The target is a nitroreductase from Actinomycetes.

Target sequence: MNDFNATVINEFRSNNGHVETAGFGKNLVLLHTLGAKSAEPRISPLFALPDGDSWLIIGSFAGSPKTPDWVHNLRAHPESVAVEAPSENGIERLDTAVSEVEGDDWEPAWQKFIEASEQFLKYTETAQGRRFPIFRLTPAR

Starting minibinder sequence: MSLLELLEKTVESLIKEVKEEYSGKELEELIKVLKKAYRLVEKMEKEGKKSSDLLDQLFMAILQFDDPKDIVEDISDVLKRFQ

Here is the predicted structure of the unmutated complex.
């Protein structure tokens, strides 16, 4: 893990989910996955939207035309996914069920991301037509 | 600290991390692409151009890489989009 990733993760954990480094701010979670090929534990700090008892996450990859590795990890090992998220009691780690938002459900979920930050519209300018996958993470219990 | 300074420190840290995994040729290629990334940001800022989109994509590639061997390809692809 490089120093930048470690800084973001440590700040998230020590500052109740708020990260000033590189302007990440609030609305982050730490996504825990297994590498698609390696099966090694991975931690990915991600923008996430609360949605009822769940979180929505989006594979925008800052407007890259490539799909980020964590999407491949979720698809390969959906049974081994957890989230660290701020709560009323501080940072909690919760095992989650994973579902991909598909079909007619995709557009409403996409609109929630755009409403949260116009930056997601800017990302489409460089994504070369790639539709950003959206996932719902629901606490397993 | 500025975002360019943060990028410089991040590049130095990444090179140090991967030296134990990369061979001489692979390490040289990684260093070359990372230096090219830094110089492109530096050039855009000196010319008064907006560098925030390039920086966002560079940081996200570094933040989200899973395999050190992928980082060269990911950074190269980012640079192609902003040339």
């Amino acid at each position: 893990m490089n120093d930048f990733n470690a800084t973001v993760i440590n700040e998230f954990r020590s500052n109740n989910g708020h990260v000033e480094t590189a302007g990440f701010g609030k609305n982050l979670v730490l996504l825990h996955t297994l590498g698609a090929k390696s099966a090694e534990p991975r931690i990915s700090p991600l923008f996430a939207l609360p949605d009822g008892d769940s979180w929505l996450i989006i594979g925008s990859f800052a407007g890259s035309p490539k799909t980020p590795d964590w999407v491949h990890n979720l698809r390969a090992h959906p049974e081994s996914v957890a989230v660290e998220a701020p709560s009323e009691n501080g940072i909690e780690r919760l095992d989650t069920a994973v579902s991909e938002v598909e079909g007619d459900d995709w557009e409403p979920a996409w609109q929630k991301f755009i409403e949260a930050s116009e930056q997601f519209l800017k990302y489409t300018e460089t994504a070369q037509g790639r539709r950003f996958p959206i996932f719902r993470l629901t606490p397993a219990r | 600290m500025s975002l360019l300074e943060l990028l410089e420190k991040t590049v130095e840290s990444l090179i140090k991390e991967v030296k134990e995994e990369y061979s001489g040729k692979e390490l040289e290629e990684l260093i070359k692409v990372l230096k090219k990334a830094y110089r492109l940001v530096e050039k855009m800022e000196k010319e008064g151009k907006k560098s925030s989109d390039l920086l966002d994509q560079l940081f996200m590639a570094i933040l989200q890489f899973d395999d050190p061997k992928d980082i060269v390809e990911d950074i190269s692809d980012v640079l192609k989009r902003f040339q």

Every structure and binding outcome here is computed, and none is measured.

Carrying Phe65→Gly, the binder is predicted to engage the target far more strongly than the starting design, which has no reliable pose. Gly65 sits in a loop and only grazes target Asp69, so the gain may come from removing an obstructive ring or letting the backbone turn more freely. This design becomes the reference, the best so far and the base for further edits.

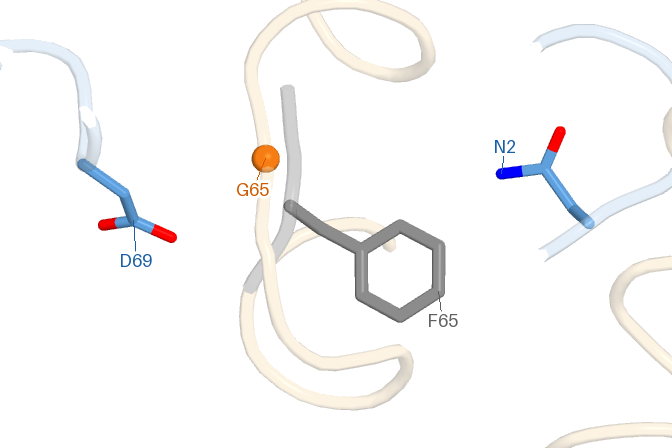
Phe65→Gly, with the old side chain in gray, the new residue in orange, and target Asn2 and Asp69 in blue. Only one of the repeated predictions is pictured each time, with dashes for its possible hydrogen bonds; the discussion ignores those that don't recur across predictions.

Predicted affinity after Gln64→Glu is reduced. On helix 3, Gln64 lies against target Leu46, Phe61 and Trp70 and hydrogen-bonds to Trp70. Glutamate keeps that bond but trades Leu46 for Pro68, while binder Glu17 loses its bond to the backbone of target Met1. In this pose, a charge among nonpolar neighbors may cost more than it returns. The reference stands.

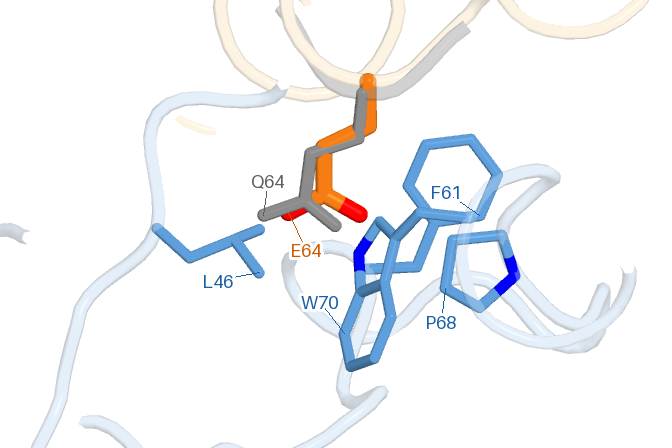
Gln64→Glu among target Leu46, Phe61, Pro68 and Trp70.

I'd call Arg81→Glu about neutral for predicted binding. Arg81, on helix 4, rests on target Thr126, whereas glutamate only brushes Gln128. Binder Met60 moves from target Phe24 to Phe61, and binder Asp56 loses hydrogen bonds to target Gln119 and Tyr123. Tolerance of a charge reversal suggests that position 81 contributes little in this pose. The edit is not kept.

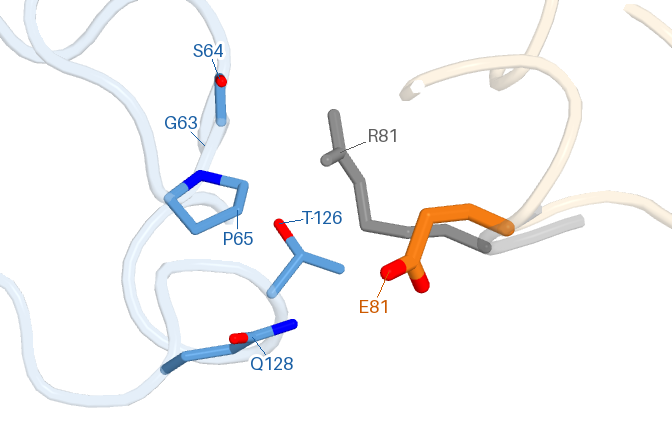
Arg81→Glu with target Pro65, Thr126 and Gln128.

Computationally, the binder carrying Asp74→Gln binds less favorably than the reference. Asp74, on helix 4, touches target Phe61 and forms a salt bridge with Lys66. Glutamine instead hydrogen-bonds to the backbone of target Ala62 and Ser64, and binder Glu73 takes over the bridge. Meanwhile, helix 1 loses contacts with target Met1, Asn2 and Asp3, which may outweigh the new bonds. Asp74 stays.

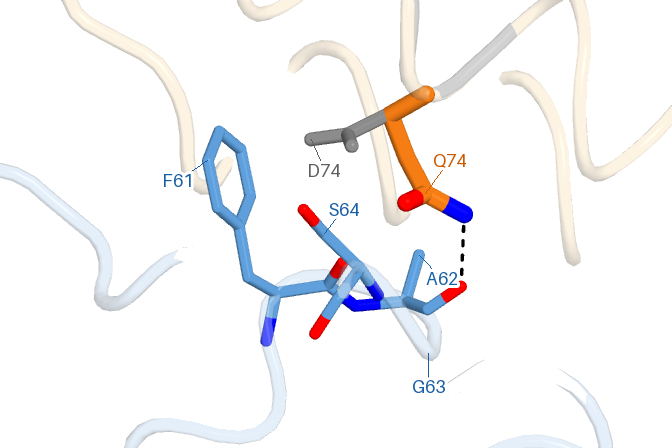
Asp74→Gln near target Phe61, Ala62 and Ser64, with the old binder laid onto the new pose.

The way I see it, Gln57→Lys is a gain for modelled binding. From helix 3, both residues hydrogen-bond to the backbone of target Ala62. Lysine gives up the packing against that alanine but adds a hydrogen bond to target Thr126, so its longer reach plausibly ties two parts of the site together. This design becomes the reference.

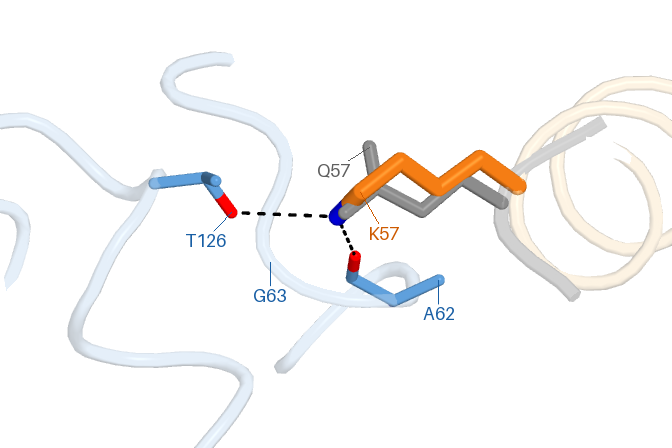
Gln57→Lys beside target Ala62, Gly63 and Thr126.

Carrying Ser13→Ala + Asp66→Asn, the binder forms a predicted interaction far weaker than that of the reference. On helix 1, Ala13 still touches target Asp3 but lacks the hydroxyl that bonded to its backbone, and nearby contacts with target Met1 and Asn2 disappear. In the loop, Asn66 relieves a like-charge approach to target Asp69 but forfeits the salt bridge with Arg42. Either edit could be responsible, and both are dropped.

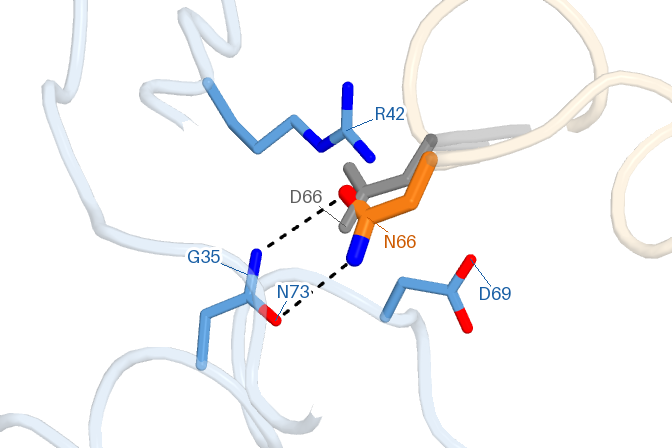
Asp66→Asn with target Arg42, Asp69 and Asn73.

Predicted affinity after Lys57→Gln + Asp74→Ala is improved. The pose shifts, and position 57 leaves target Ala62 and Thr126 to lie against Gln119 and Tyr123. Ala74 keeps the contact with target Phe61 without the Lys66 salt bridge. Binder Phe59 reaches target Ala22 and binder Gln64 bonds to the Phe61 backbone, though binder Leu3 and Leu6 lose packing.

Both edits enter the reference. With glutamine restored, only Ala74 separates this design from the lower-ranked one carrying Phe65→Gly alone. Since glutamine at 74 fares poorly, small size probably matters more than simply removing the charge.

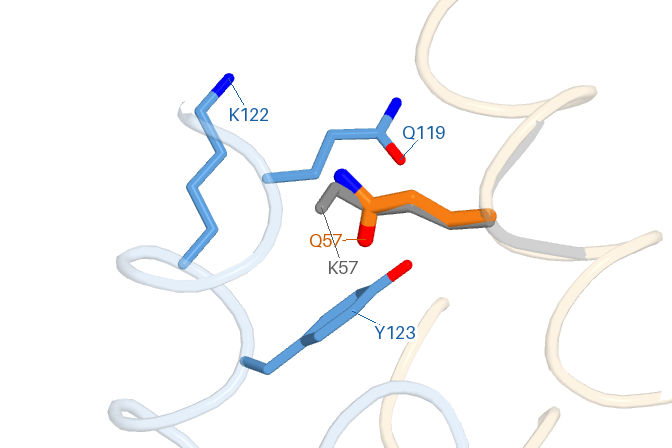
Lys57→Gln near target Gln119, Lys122 and Tyr123, with the old binder laid onto the new pose.

I'd call Leu63→Thr a loser for predicted binding. Leu63, on helix 3, fills a hydrophobic patch formed by target Phe4, Val8, Phe24 and Pro45, and its backbone hydrogen-bonds to Asn5. Threonine loses both Val8 and the Asn5 bond, and seems too short and polar for this spot. The reference keeps leucine.

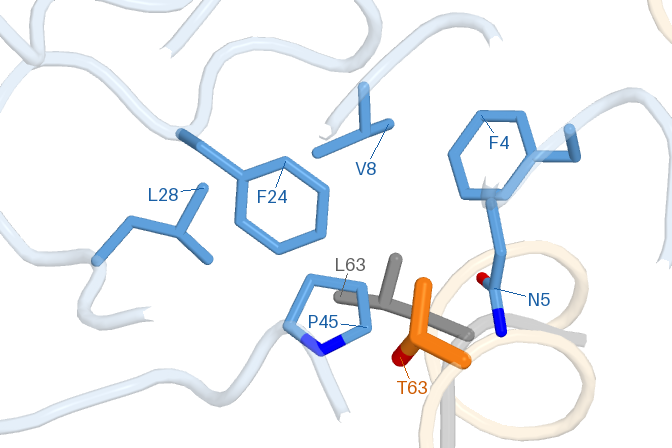
Leu63→Thr among target Phe4, Asn5, Val8, Phe24 and Pro45.

Computationally, the binder carrying Gln57→Leu binds far less favorably than the reference. Leucine meets target Gln119 and Tyr123 just as glutamine does, so the local contacts do not explain the drop. The cost may be indirect: binder Arg81 gains a salt bridge with target Glu125 but lets go of Tyr123 and the Ala62 backbone. The edit is discarded.

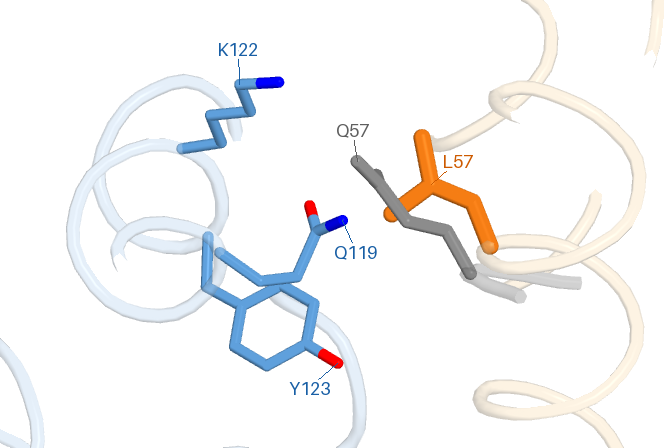
Gln57→Leu beside target Gln119, Lys122 and Tyr123.

The way I see it, Gln57→Tyr is a large loss for predicted binding. Tyrosine keeps the same neighbors and even adds a hydrogen bond to target Gln119. Despite some gains elsewhere, binder Asp70 and Asp77 come away from target Phe61 and Thr126, respectively, and binder Ser13 loses its bond to target Asp3. Taken with leucine and lysine, this suggests that position 57 suits a flexible chain with a polar tip. Gln57 stays.

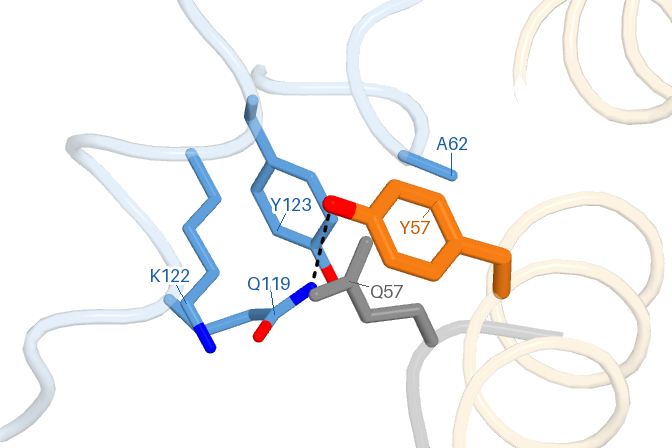
Gln57→Tyr with target Ala62, Gln119, Lys122 and Tyr123.

Carrying Phe59→Met + Arg81→Val, the binder is expected to hold the target far more weakly than the reference does. On helix 3, Met59 retains target Phe4 but loses Ala22. In the current pose, Arg81 stretches along target Lys122, Tyr123 and Thr126 and hydrogen-bonds to Thr126 and the Ala62 backbone. Valine keeps only the packing against Thr126. Arginine looks more involved than it does in the earlier pose, but the paired edits cannot be separated. Neither is kept.

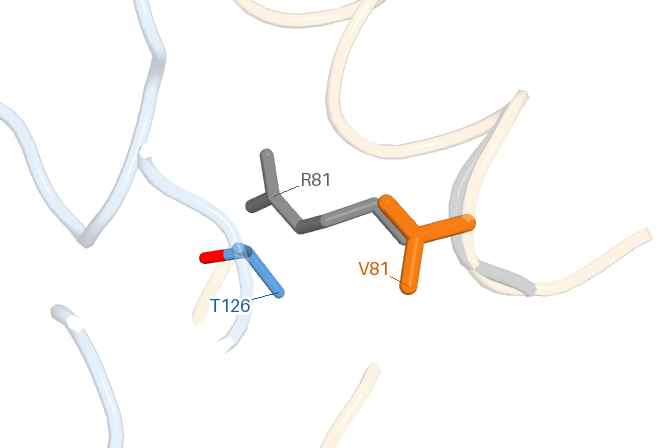
Arg81→Val near target Thr126, with the old binder laid onto the new pose.

Computed affinity after Asp70→Ser is reduced. Asp70, on helix 4, contacts target Phe61 and forms a salt bridge with Lys66, while sitting close to the like charge of target Asp69. Serine retains only Phe61. The bridge is apparently worth more than relief from the repulsion, and the reference is unchanged.

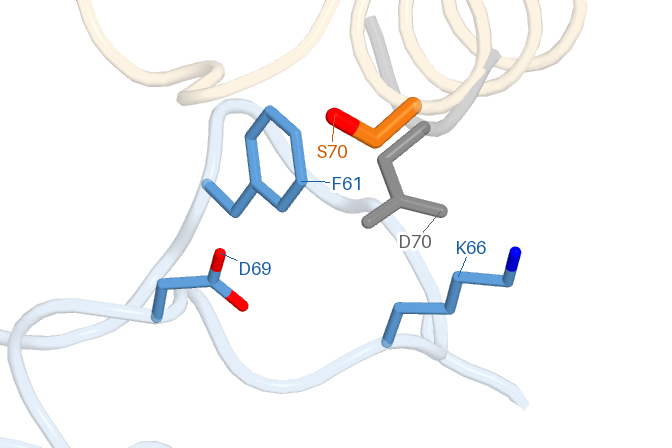
Asp70→Ser among target Phe61, Lys66 and Asp69.

I'd call Ile62→Ala a setback for modelled binding. Both residues touch target Phe4 from helix 3, so the contacts alone do not account for it. A methyl group presumably covers less of the aromatic ring than isoleucine's branched chain does. Ile62 stays.

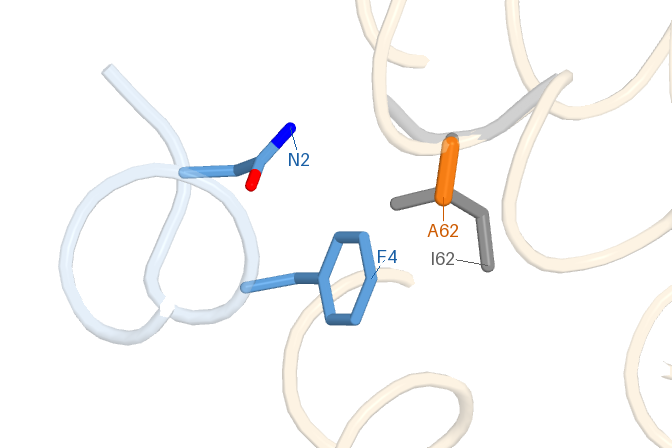
Ile62→Ala beside target Asn2 and Phe4.

Computationally, the binder carrying Gln64→Glu binds more favorably than the current reference. Glutamate preserves glutamine's packing and backbone hydrogen bond at target Phe61, and adds contact with Pro68 and a hydrogen bond to Trp70, whose indole NH suits a carboxylate. In the earlier Asp74 background, glutamine already has the Trp70 bond, so the same edit brings a charge with no new bond. The shifted pose likely explains the reversal. This design becomes the reference.

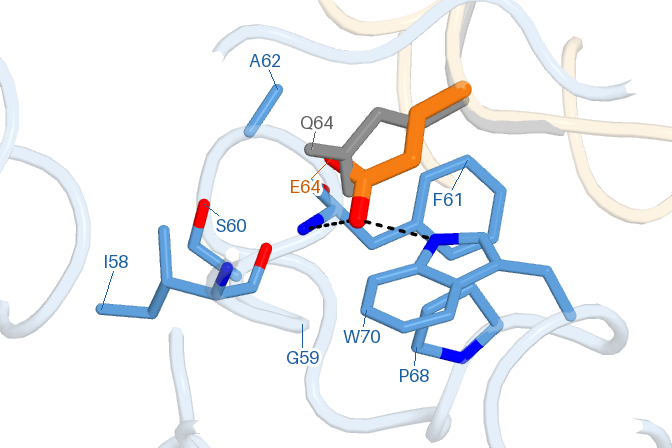
Gln64→Glu with target Ser60, Phe61, Pro68 and Trp70.

The way I see it, Leu63→Tyr is a loss for predicted binding. Tyrosine keeps target Phe4, Val8 and Pro45 and reaches Ala22, but loses Phe24 and the backbone bond to Asn5. Next door, binder Ile62 loses its backbone bond to target Asn2. The larger ring may push this end of helix 3 out of place, so both threonine and tyrosine appear to fit less well than leucine. The edit is dropped.

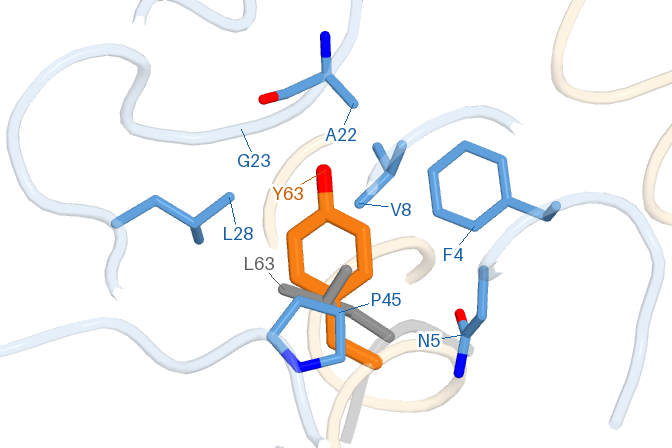
Leu63→Tyr among target Phe4, Asn5, Val8, Ala22 and Pro45.

Carrying Ser13→Tyr + Asp53→Gln, the binder forms a weaker predicted interaction than the reference. Tyr13 exchanges serine's hydrogen bond to target Asp3 for one to the Met1 backbone, and touches target Asn2 as binder Glu17 loses it. On helix 3, Gln53 gives up the salt bridge with target Lys122 and only skims that residue and Gln119. The lost charge pair and the added bulk are both plausible causes. Neither edit is kept.

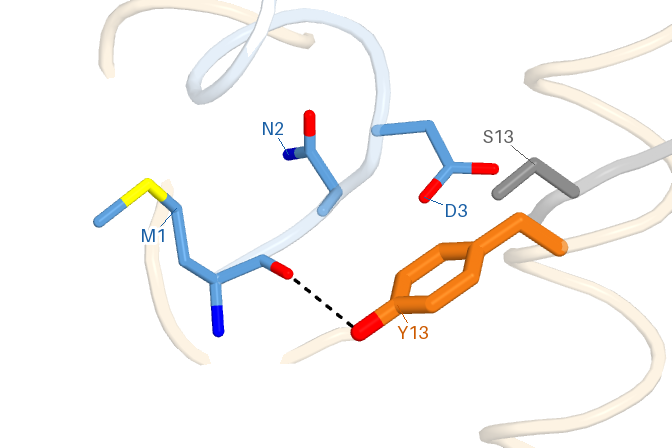
Ser13→Tyr beside target Met1, Asn2 and Asp3.

The best design overall carries Gln64→Glu + Phe65→Gly + Asp74→Ala and is predicted to bind far better than the start, with a confidently modelled interface.

Final sequence: MSLLELLEKTVESLIKEVKEEYSGKELEELIKVLKKAYRLVEKMEKEGKKSSDLLDQLFMAILEGDDPKDIVEAISDVLKRFQ

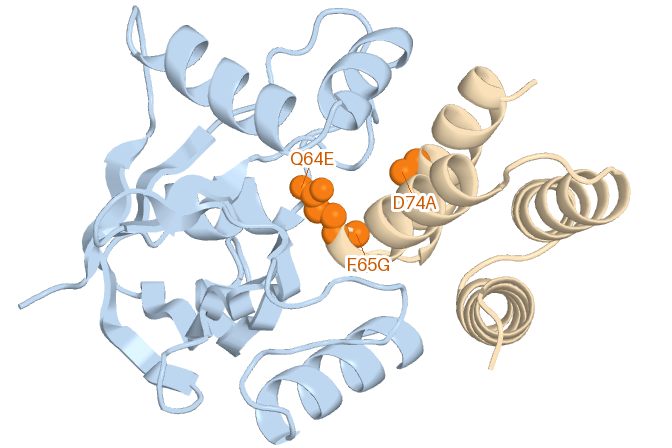
The final complex, with the target in pale blue, the binder in pale orange, and the changes at Glu64, Gly65 and Ala74 as orange spheres.

Against this target, the predictions favor a hydrophobic face on helix 3, with binder Phe59, Met60, Ile62 and Leu63 covering the patch around target Phe4 and Phe24. They also favor glycine at binder position 65 and a small alanine at 74, against target Phe61. With those in place, binder Glu64 can bond to target Trp70 and the Phe61 backbone.

Around this core, the preferred design pairs binder Asp70 with target Lys66 and lays a flexible, polar Gln57 against target Gln119 and Tyr123. Binder Ser13, Asp53, Phe59, Asp66 and Arg81 look worth keeping, though the evidence for them comes from paired edits. The predictions disfavor phenylalanine at 65, leucine or tyrosine at 57, glutamine at 74, a trimmed side chain at 62, loss of the acid at 70, and either a small polar residue or a bulky ring at 63.